Engineer: The target is a metal-sulfur cluster assembly factor from an Opitutaceae bacterium: MNDDSVPQPVPTPELILRALHRLIDPEVGVNVVDLGMIADVNVNAEGVATICIAPTSAGCPMQDVLADGARALVGNLHGITSVEVHFIYSPPWTPDRITPAGREALNHPR

The starting binder is a nanobody: QVQLVESGGGLVQPGRSLRLSCAASGYTVGWSRSAWYRQAPGKQRELVASISRGGSTDYADSVKGRFTISRDNGKNTVYLQMNSLKPEDTAVYYCNVMRDVYWGQGTQVTVSS

This is the structural model for those sequences.
């Protein structure tokens, strides 16, 4: 995984995913990472983060809320200069993407 | 700003090998999933191979054991080694990252006597 490169000044994908654990899907009440909605994350050396979100259902107003939340949470990380959010529909989201923690949260809703 | 440039395609005889390259810019190859797709004339585009950040690979059944996806993080490049090529492997091969968001222009592979 790692090579002879120096420590990166930009956040790793893991740190970005940790920040996204704070983003709650308002329709479901569970965070987007445990719902399996984060299909991919990348960040380049200039601090541009790219986030692919697979929504659980087609809903324009909720997608704007999720995108704004993702930009706010990830954009506050040191080293991030901008955040690009993409909603993807192919392949579509499926329940198999829900993590064990997400399944637990869905079975014991708050 | 993400750019993917494929190379290494060509015309080869059945049973021969080719190595495709996908040079990436504006994207860190080693930090997320990369994939190769192919599209034959009149067919839908199909997944050929993928490699995850952690190095796990997945292959279409039709190419398993013959094709190998790999990457070189220092060169920011993804590869597809294609051995034992068959006429049914003839297609345009596309490099793909970030699910269905970023695609290369494609490189033609033609396997014919």
């Amino acid at each position: 995984m790692n090579d002879d490169s120096v420590p990166q000044p930009v956040p790793t994908p893991e740190l970005i995913l940790r920040a996204l654990h704070r983003l709650i899907d308002p329709e479901v009440g569970v965070n987007v990472v445990d719902l399996g909605m984060i299909a991919d994350v990348n960040v380049n050396a200039e601090g541009v983060a790219t986030i692919c979100i697979a929504p659980t259902s087609a809903g324009c107003p909720m997608q704007d809320v999720l995108a704004d939340g993702a930009r706010a949470l990830v954009g506050n990380l040191h080293g991030i200069t901008s955040v690009e959010v993409h909603f993807i529909y192919s392949p579509p989201w499926t329940p198999d993407r829900i993590t064990p923690a997400g399944r637990e949260a869905l079975n014991h809703p708050r | 700003q993400v750019q993917l440039v494929e190379s290494g395609g060509g015309l080869v005889q059945p049973g021969r090998s080719l190595r495709l390259s996908c040079a990436a810019s504006g994207y860190t190859v080693g930090w997320s999933r990369s994939a190769w797709y192919r599209q034959a004339p009149g067919k839908q585009r199909e997944l050929v191979a993928s490699i995850s950040r952690g190095g796990s690979t997945d292959y279409a059944d039709s190419v398993k054991g013959r094709f190998t996806i790999s990457r070189d993080n220092g060169k920011n490049t993804v590869y597809l080694q294609m051995n034992s090529l068959k006429p049914e492997d003839t297609a345009v091969y596309y490099c793909n990252v970030m699910r269905d968001v970023y695609w290369g222009q494609g490189t033609q592979v033609t396997v014919s006597s």

Where do they meet?

Analyst: Numbering each chain sequentially, the site centres on target strand residues A39 to N44, T50, C52 and E84 to I88, plus helix residues P13 and E14. Binder CDR1 lies around target N42, CDR2 reaches the helix, and CDR3 crosses the strands. All structures and outcomes here are computed, with none confirmed by experiment.

Engineer: The first trial is G26N, at a CDR1 glycine that grazes target N44. Is the binder predicted to be stickier?

Analyst: No, less sticky, with no reliable pose. The loop may need glycine's flexibility.

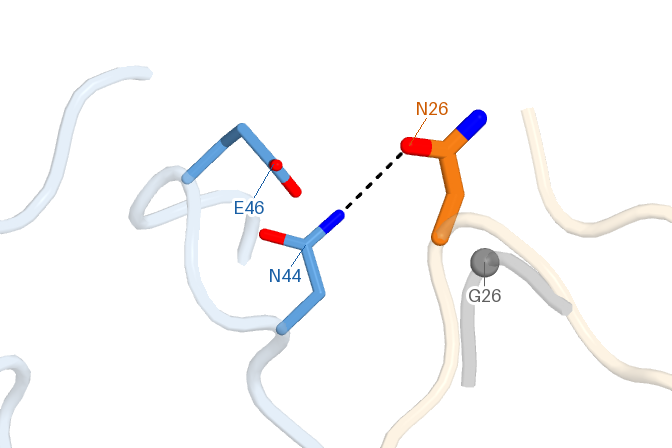
G26N near target N44 and E46, with the old residue gray, the new orange and the target's blue. The close-ups each come from a single predicted structure, whose polar contacts are dashed; the text goes by what most predictions agree on, which may be fewer bonds.

Engineer: Binder Y27 rests against target N42. Does Y27D reduce predicted binding?

Analyst: Yes, it does, and placement becomes uncertain. A short, charged side chain may replace the ring's packing poorly.

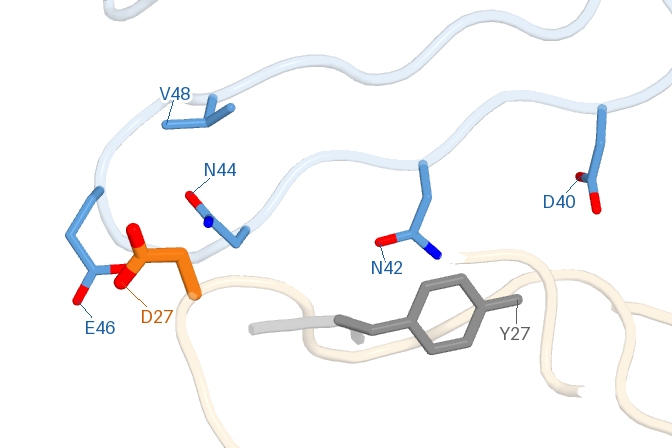
Y27D overlaid on the earlier pose, near target D40, N42 and N44.

Engineer: Binder W31 touches target V10, T12, P13 and V43, S32 hydrogen-bonds to target N42, and M98 covers target D40, V41, N42, T50 and C52. How does W31F+S32A+M98F change predicted affinity?

Analyst: It falls. Without a dependable pose, I can't separate the three mutations' effects.

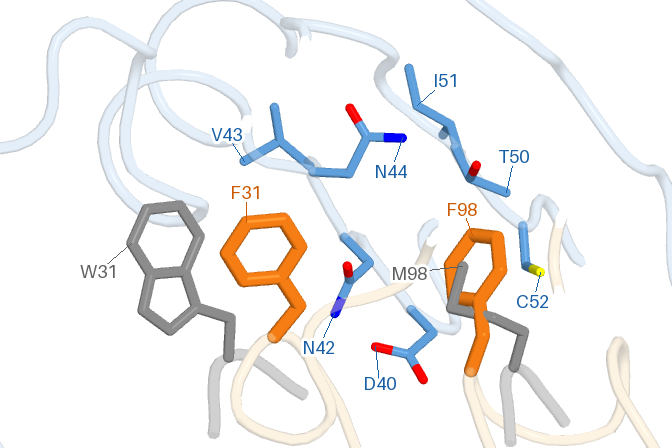
W31F and M98F overlaid on the earlier pose, near target V43 and C52.

Engineer: Binder R53 touches target P13 and forms a salt bridge with E14, while binder Y102 hydrogen-bonds to target E84. After R53S+M98H+Y102G, which also replaces the methionine on the strands, is binding more or less avid?

Analyst: Less avid, the prediction suggests. The pose is unclear, but lost polar contacts and altered packing could both contribute.

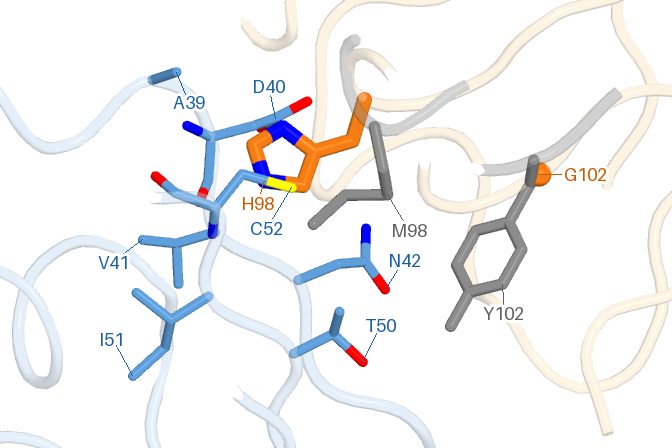
M98H and Y102G overlaid on the earlier pose, near target D40 and T50.

Engineer: In CDR3, V101 leans on target H86. Does V101I make the binder stickier?

Analyst: No, it is predicted to be about equally sticky. Isoleucine keeps that contact, and binder S32 gains hydrogen bonds to target D40 and the V41 backbone, without evident benefit. The starting design remains the running best.

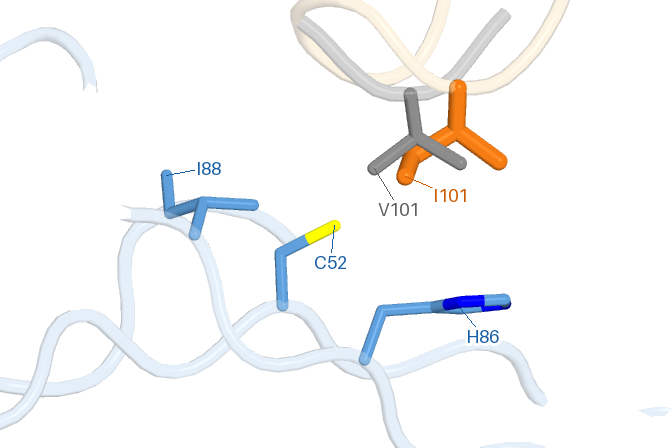
V101I beside target C52, H86 and I88.

Engineer: Y27H changes the ring lying against target N42. Does it reduce binding?

Analyst: No, predicted binding increases greatly, making this the running best. Histidine still touches target N42, and binder S32 now packs there too. A smaller, polar ring may fit better, though the contacts hardly explain so large a gain.

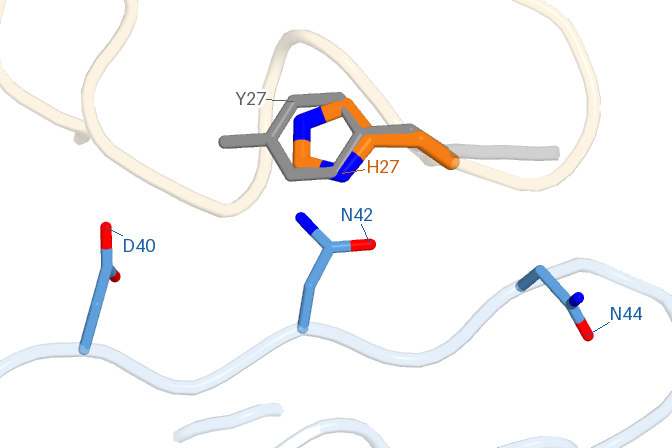
Y27H beside target D40, N42 and N44.

Engineer: R53N+M98R+V101S replaces the binder's contacts with the target helix, the patch around T50, and H86. Describe the change in predicted affinity.

Analyst: It falls steeply, leaving no trustworthy pose. Losing the salt bridge or burying arginine's charge might be responsible.

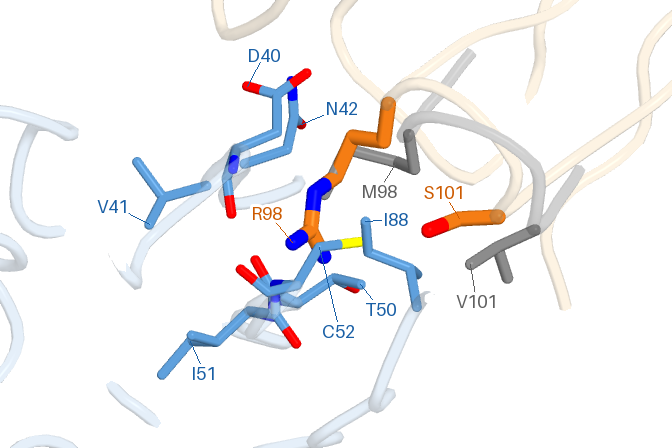
M98R and V101S overlaid on the earlier pose, near target C52 and I88.

Engineer: After V101L, again at the valine touching target H86, is modelled binding more or less avid?

Analyst: Less avid. Leucine keeps the contact, but binder Y102 loses its hydrogen bond to target E84, which may account for the drop.

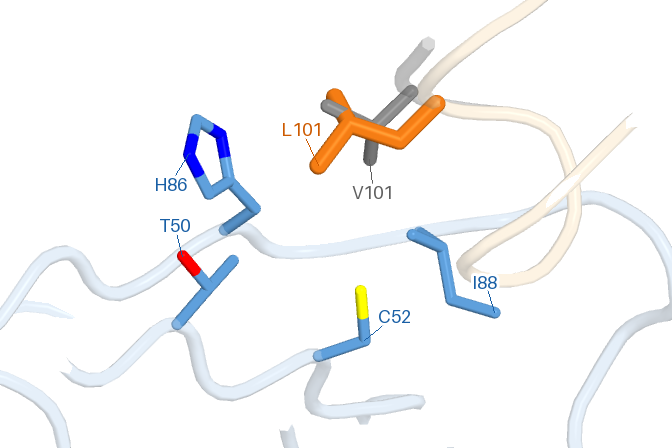
V101L beside target C52 and H86.

Engineer: Binder T28 hydrogen-bonds to target N42 and V43, W31 now reaches target Q8 as well, and D100 touches target I88. Does T28Y+W31Y+D100Y make the binder stickier?

Analyst: No, far less sticky in the prediction, and its position is unresolved. Tyrosines replacing two small residues may crowd the interface.

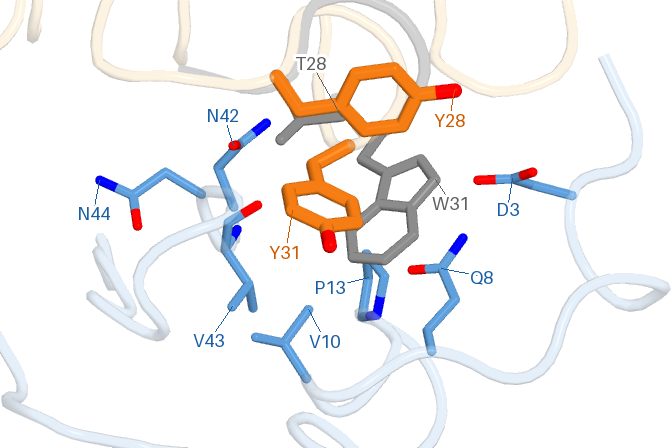
W31Y and T28Y overlaid on the earlier pose, near target P13, N42 and V43.

Engineer: Does M98W alone, at the methionine spanning target D40 to N42, T50 and C52, reduce predicted binding?

Analyst: Yes, sharply. No convincing pose emerges, and the rigid indole is probably too bulky for that patch.

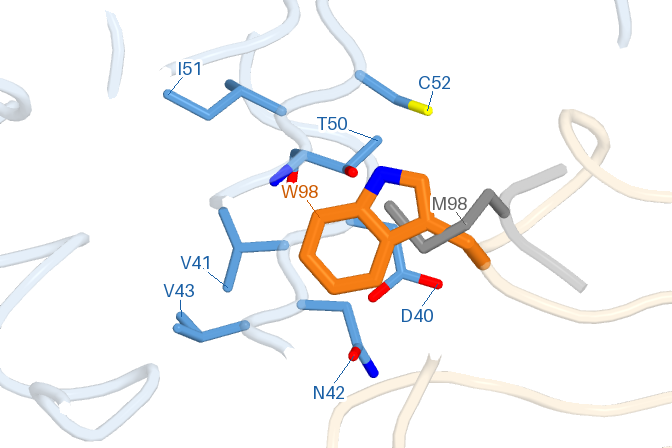
M98W overlaid on the earlier pose, near target N42, T50 and C52.

Engineer: Binder H27 and S32 both contact target N42. Binder R99 hydrogen-bonds to the target's A39 backbone, touches A39 and I88, and sits near target R97. What happens to predicted affinity with H27Y+S32A+R99K?

Analyst: It plunges, with no clear pose. Undoing the helpful histidine probably contributes, as may removing serine's hydroxyl.

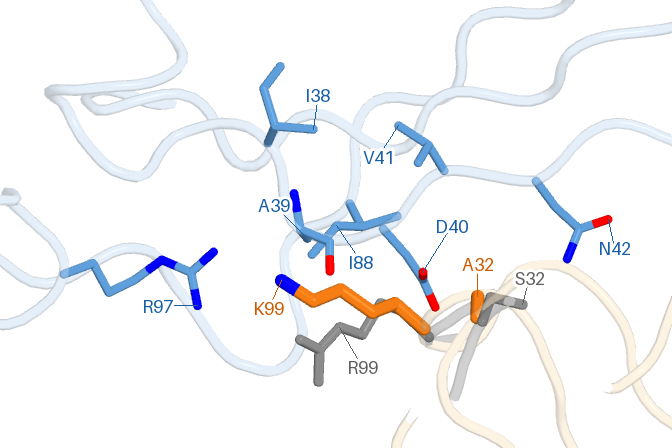
R99K and S32A overlaid on the earlier pose, near target A39, N42 and R97.

Engineer: Binder R33 only brushes target D40, R53 pairs with target E14, and M98 covers the strands. After R33N+R53Y+M98F, is binding more or less avid?

Analyst: Much less avid, as computed. The new contacts are uncertain, but this again disturbs both the salt bridge and the methionine.

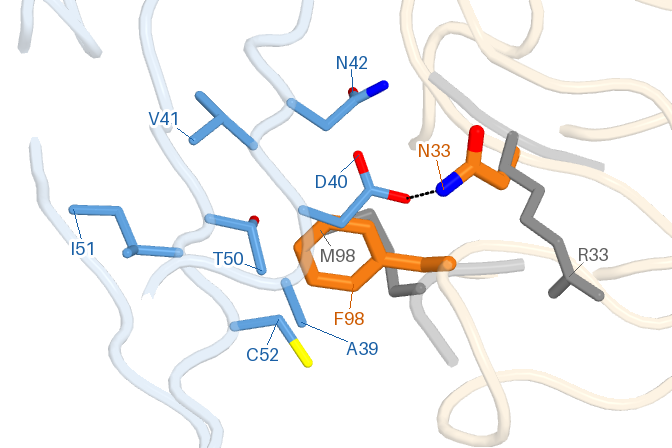
M98F and R33N near target D40, T50 and C52.

Engineer: R99W replaces the arginine beside target A39, I88 and R97. Is the binder expected to be stickier?

Analyst: Yes, stickier, and R99W joins Y27H in the running best. Tryptophan keeps the hydrogen bond and packing, and adds target P91. It likely helps by covering more nonpolar surface and removing repulsion from target R97.

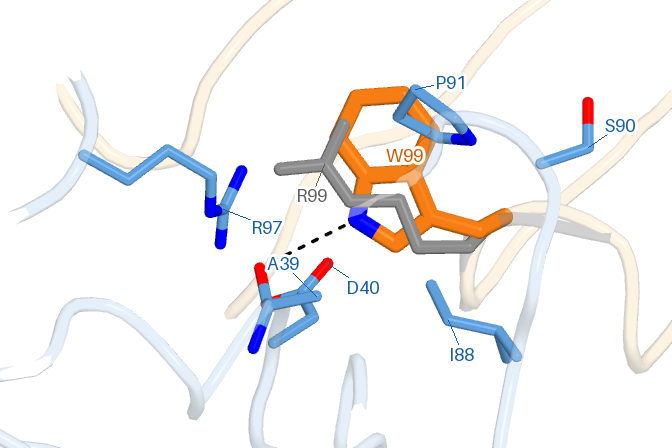
R99W beside target A39, I88, P91 and R97.

Engineer: The binder's G26 backbone now hydrogen-bonds to target N44, S32 engages target N42, and D100 touches target I88. Does G26F+S32K+D100A reduce predicted binding?

Analyst: Yes, severely, and the binder can't be placed reliably. Large side chains at 26 and 32 may prevent CDR1 from lying close to the strand.

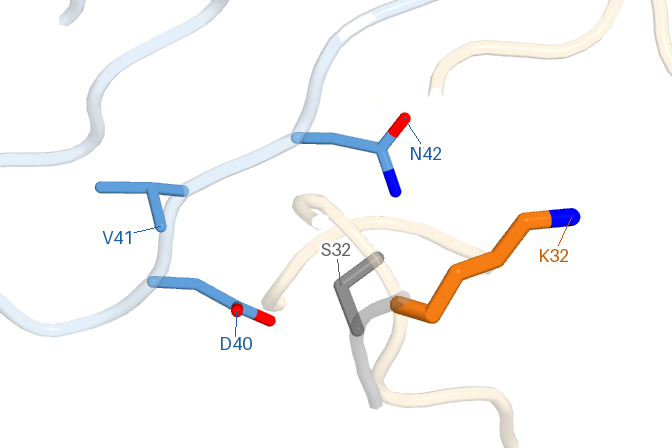
S32K overlaid on the earlier pose, near target D40, V41 and N42.

Engineer: Describe the change in predicted affinity from M98I, at the methionine over target D40 to N42, T50 and C52.

Analyst: It falls a long way, without a settled pose. Since isoleucine and tryptophan both lose, hydrophobicity seems insufficient; methionine's slim, flexible shape probably matters.

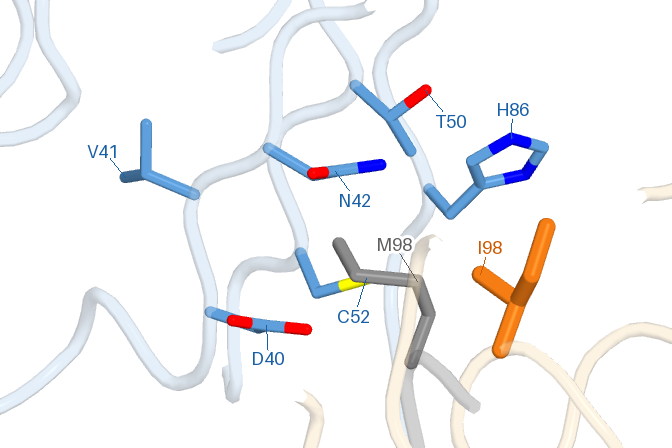
M98I near target D40, N42, T50 and C52.

Engineer: Binder W31 touches target V10, T12, P13 and V43, while D100 and V101 touch target I88 and H86, respectively. After W31F+D100E+V101L, is binding more or less avid?

Analyst: More avid by prediction, so all three enter the running best. Binder F31 keeps only target P13 and V43. E100 keeps target I88, adds S90 and hydrogen-bonds to the Y89 backbone. L101 touches target C52 as well as H86, while binder Y102 loses its bond to target E84. Glutamate's longer reach may help, but no mutation can be credited individually, and V101L alone is unfavorable in the earlier background.

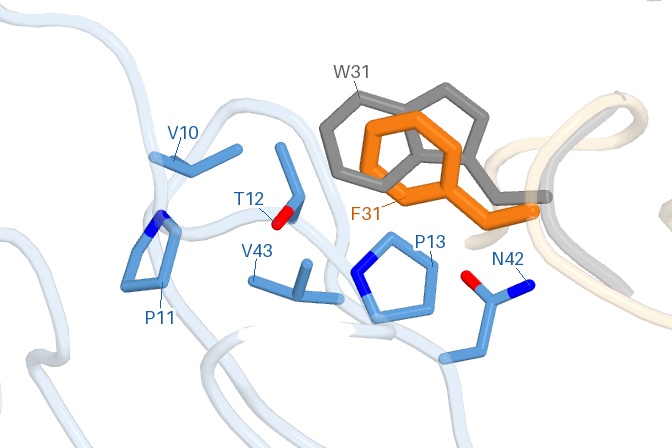
W31F beside target V10, P13 and V43.

Engineer: Does E100Y, replacing that glutamate against target I88, Y89 and S90, make the binder stickier?

Analyst: No, it is predicted to be far less sticky. The pose is doubtful, but a bulky ring probably cannot reproduce glutamate's bond to the target backbone.

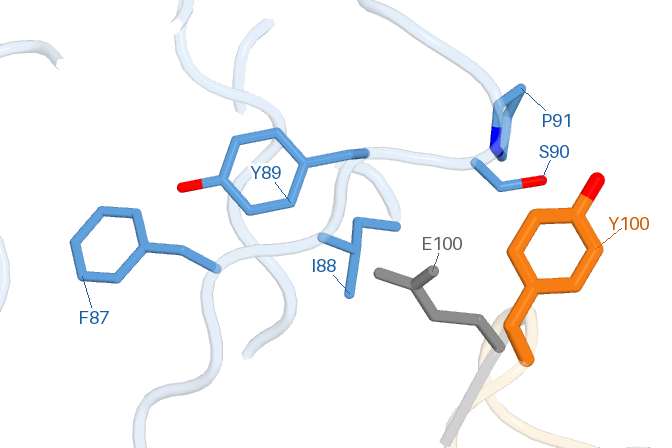
E100Y overlaid on the earlier pose, near target I88, Y89 and S90.

Engineer: Binder T28 makes a backbone hydrogen bond to target N42 and also bonds to the V43 backbone. Does T28D reduce predicted binding?

Analyst: Yes, greatly. The bond to target N42 survives, but the one to V43 disappears. Threonine's hydroxyl can donate a hydrogen bond and charged aspartate cannot, which may explain the loss.

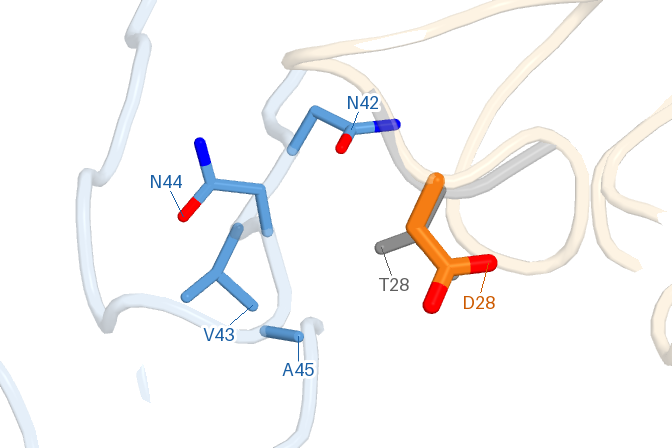
T28D beside target N42, V43 and N44.

Engineer: Which design is best overall?

Analyst: The one carrying Y27H+W31F+R99W+D100E+V101L, predicted to bind far better than the start and with a confidently modelled interface: QVQLVESGGGLVQPGRSLRLSCAASGHTVGFSRSAWYRQAPGKQRELVASISRGGSTDYADSVKGRFTISRDNGKNTVYLQMNSLKPEDTAVYYCNVMWELYWGQGTQVTVSS

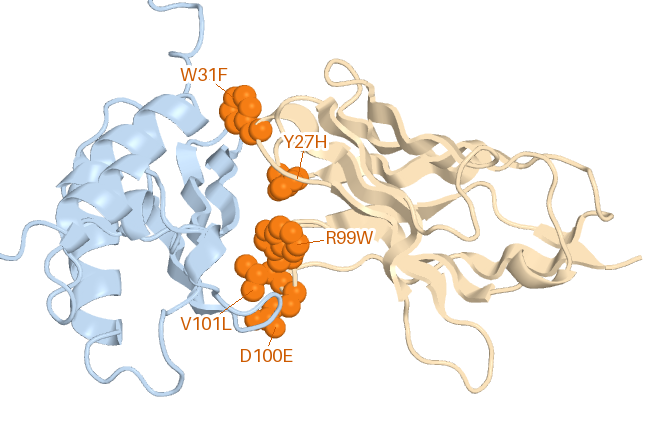
The final complex, with the target pale blue, the binder pale orange and the side chains changed from the start as orange spheres.

Engineer: What does this target want from a binder?

Analyst: The predictions favor a CDR1 that hydrogen-bonds closely along the target strand from D40 to N44. That means glycine at binder position 26, small hydroxyl side chains at 28 and 32, and histidine at 27, which gives the largest single gain and bonds to target N42 in the final model. At the target helix, the best design keeps an aromatic at binder 31 against target P13, and binder R53 paired with target E14, though neither position is tested alone.

In CDR3, they favor methionine at 98 across the strands and tryptophan at 99 against target A39, I88 and P91. Glutamate at 100, reaching the target's Y89 backbone, and leucine at 101, over target C52 and H86, are favored together with binder F31.

They argue against asparagine at binder 26, aspartate at 27 or 28, bulky or branched replacements at 98, and tyrosine at 100. A positive charge facing target R97 is probably also best avoided.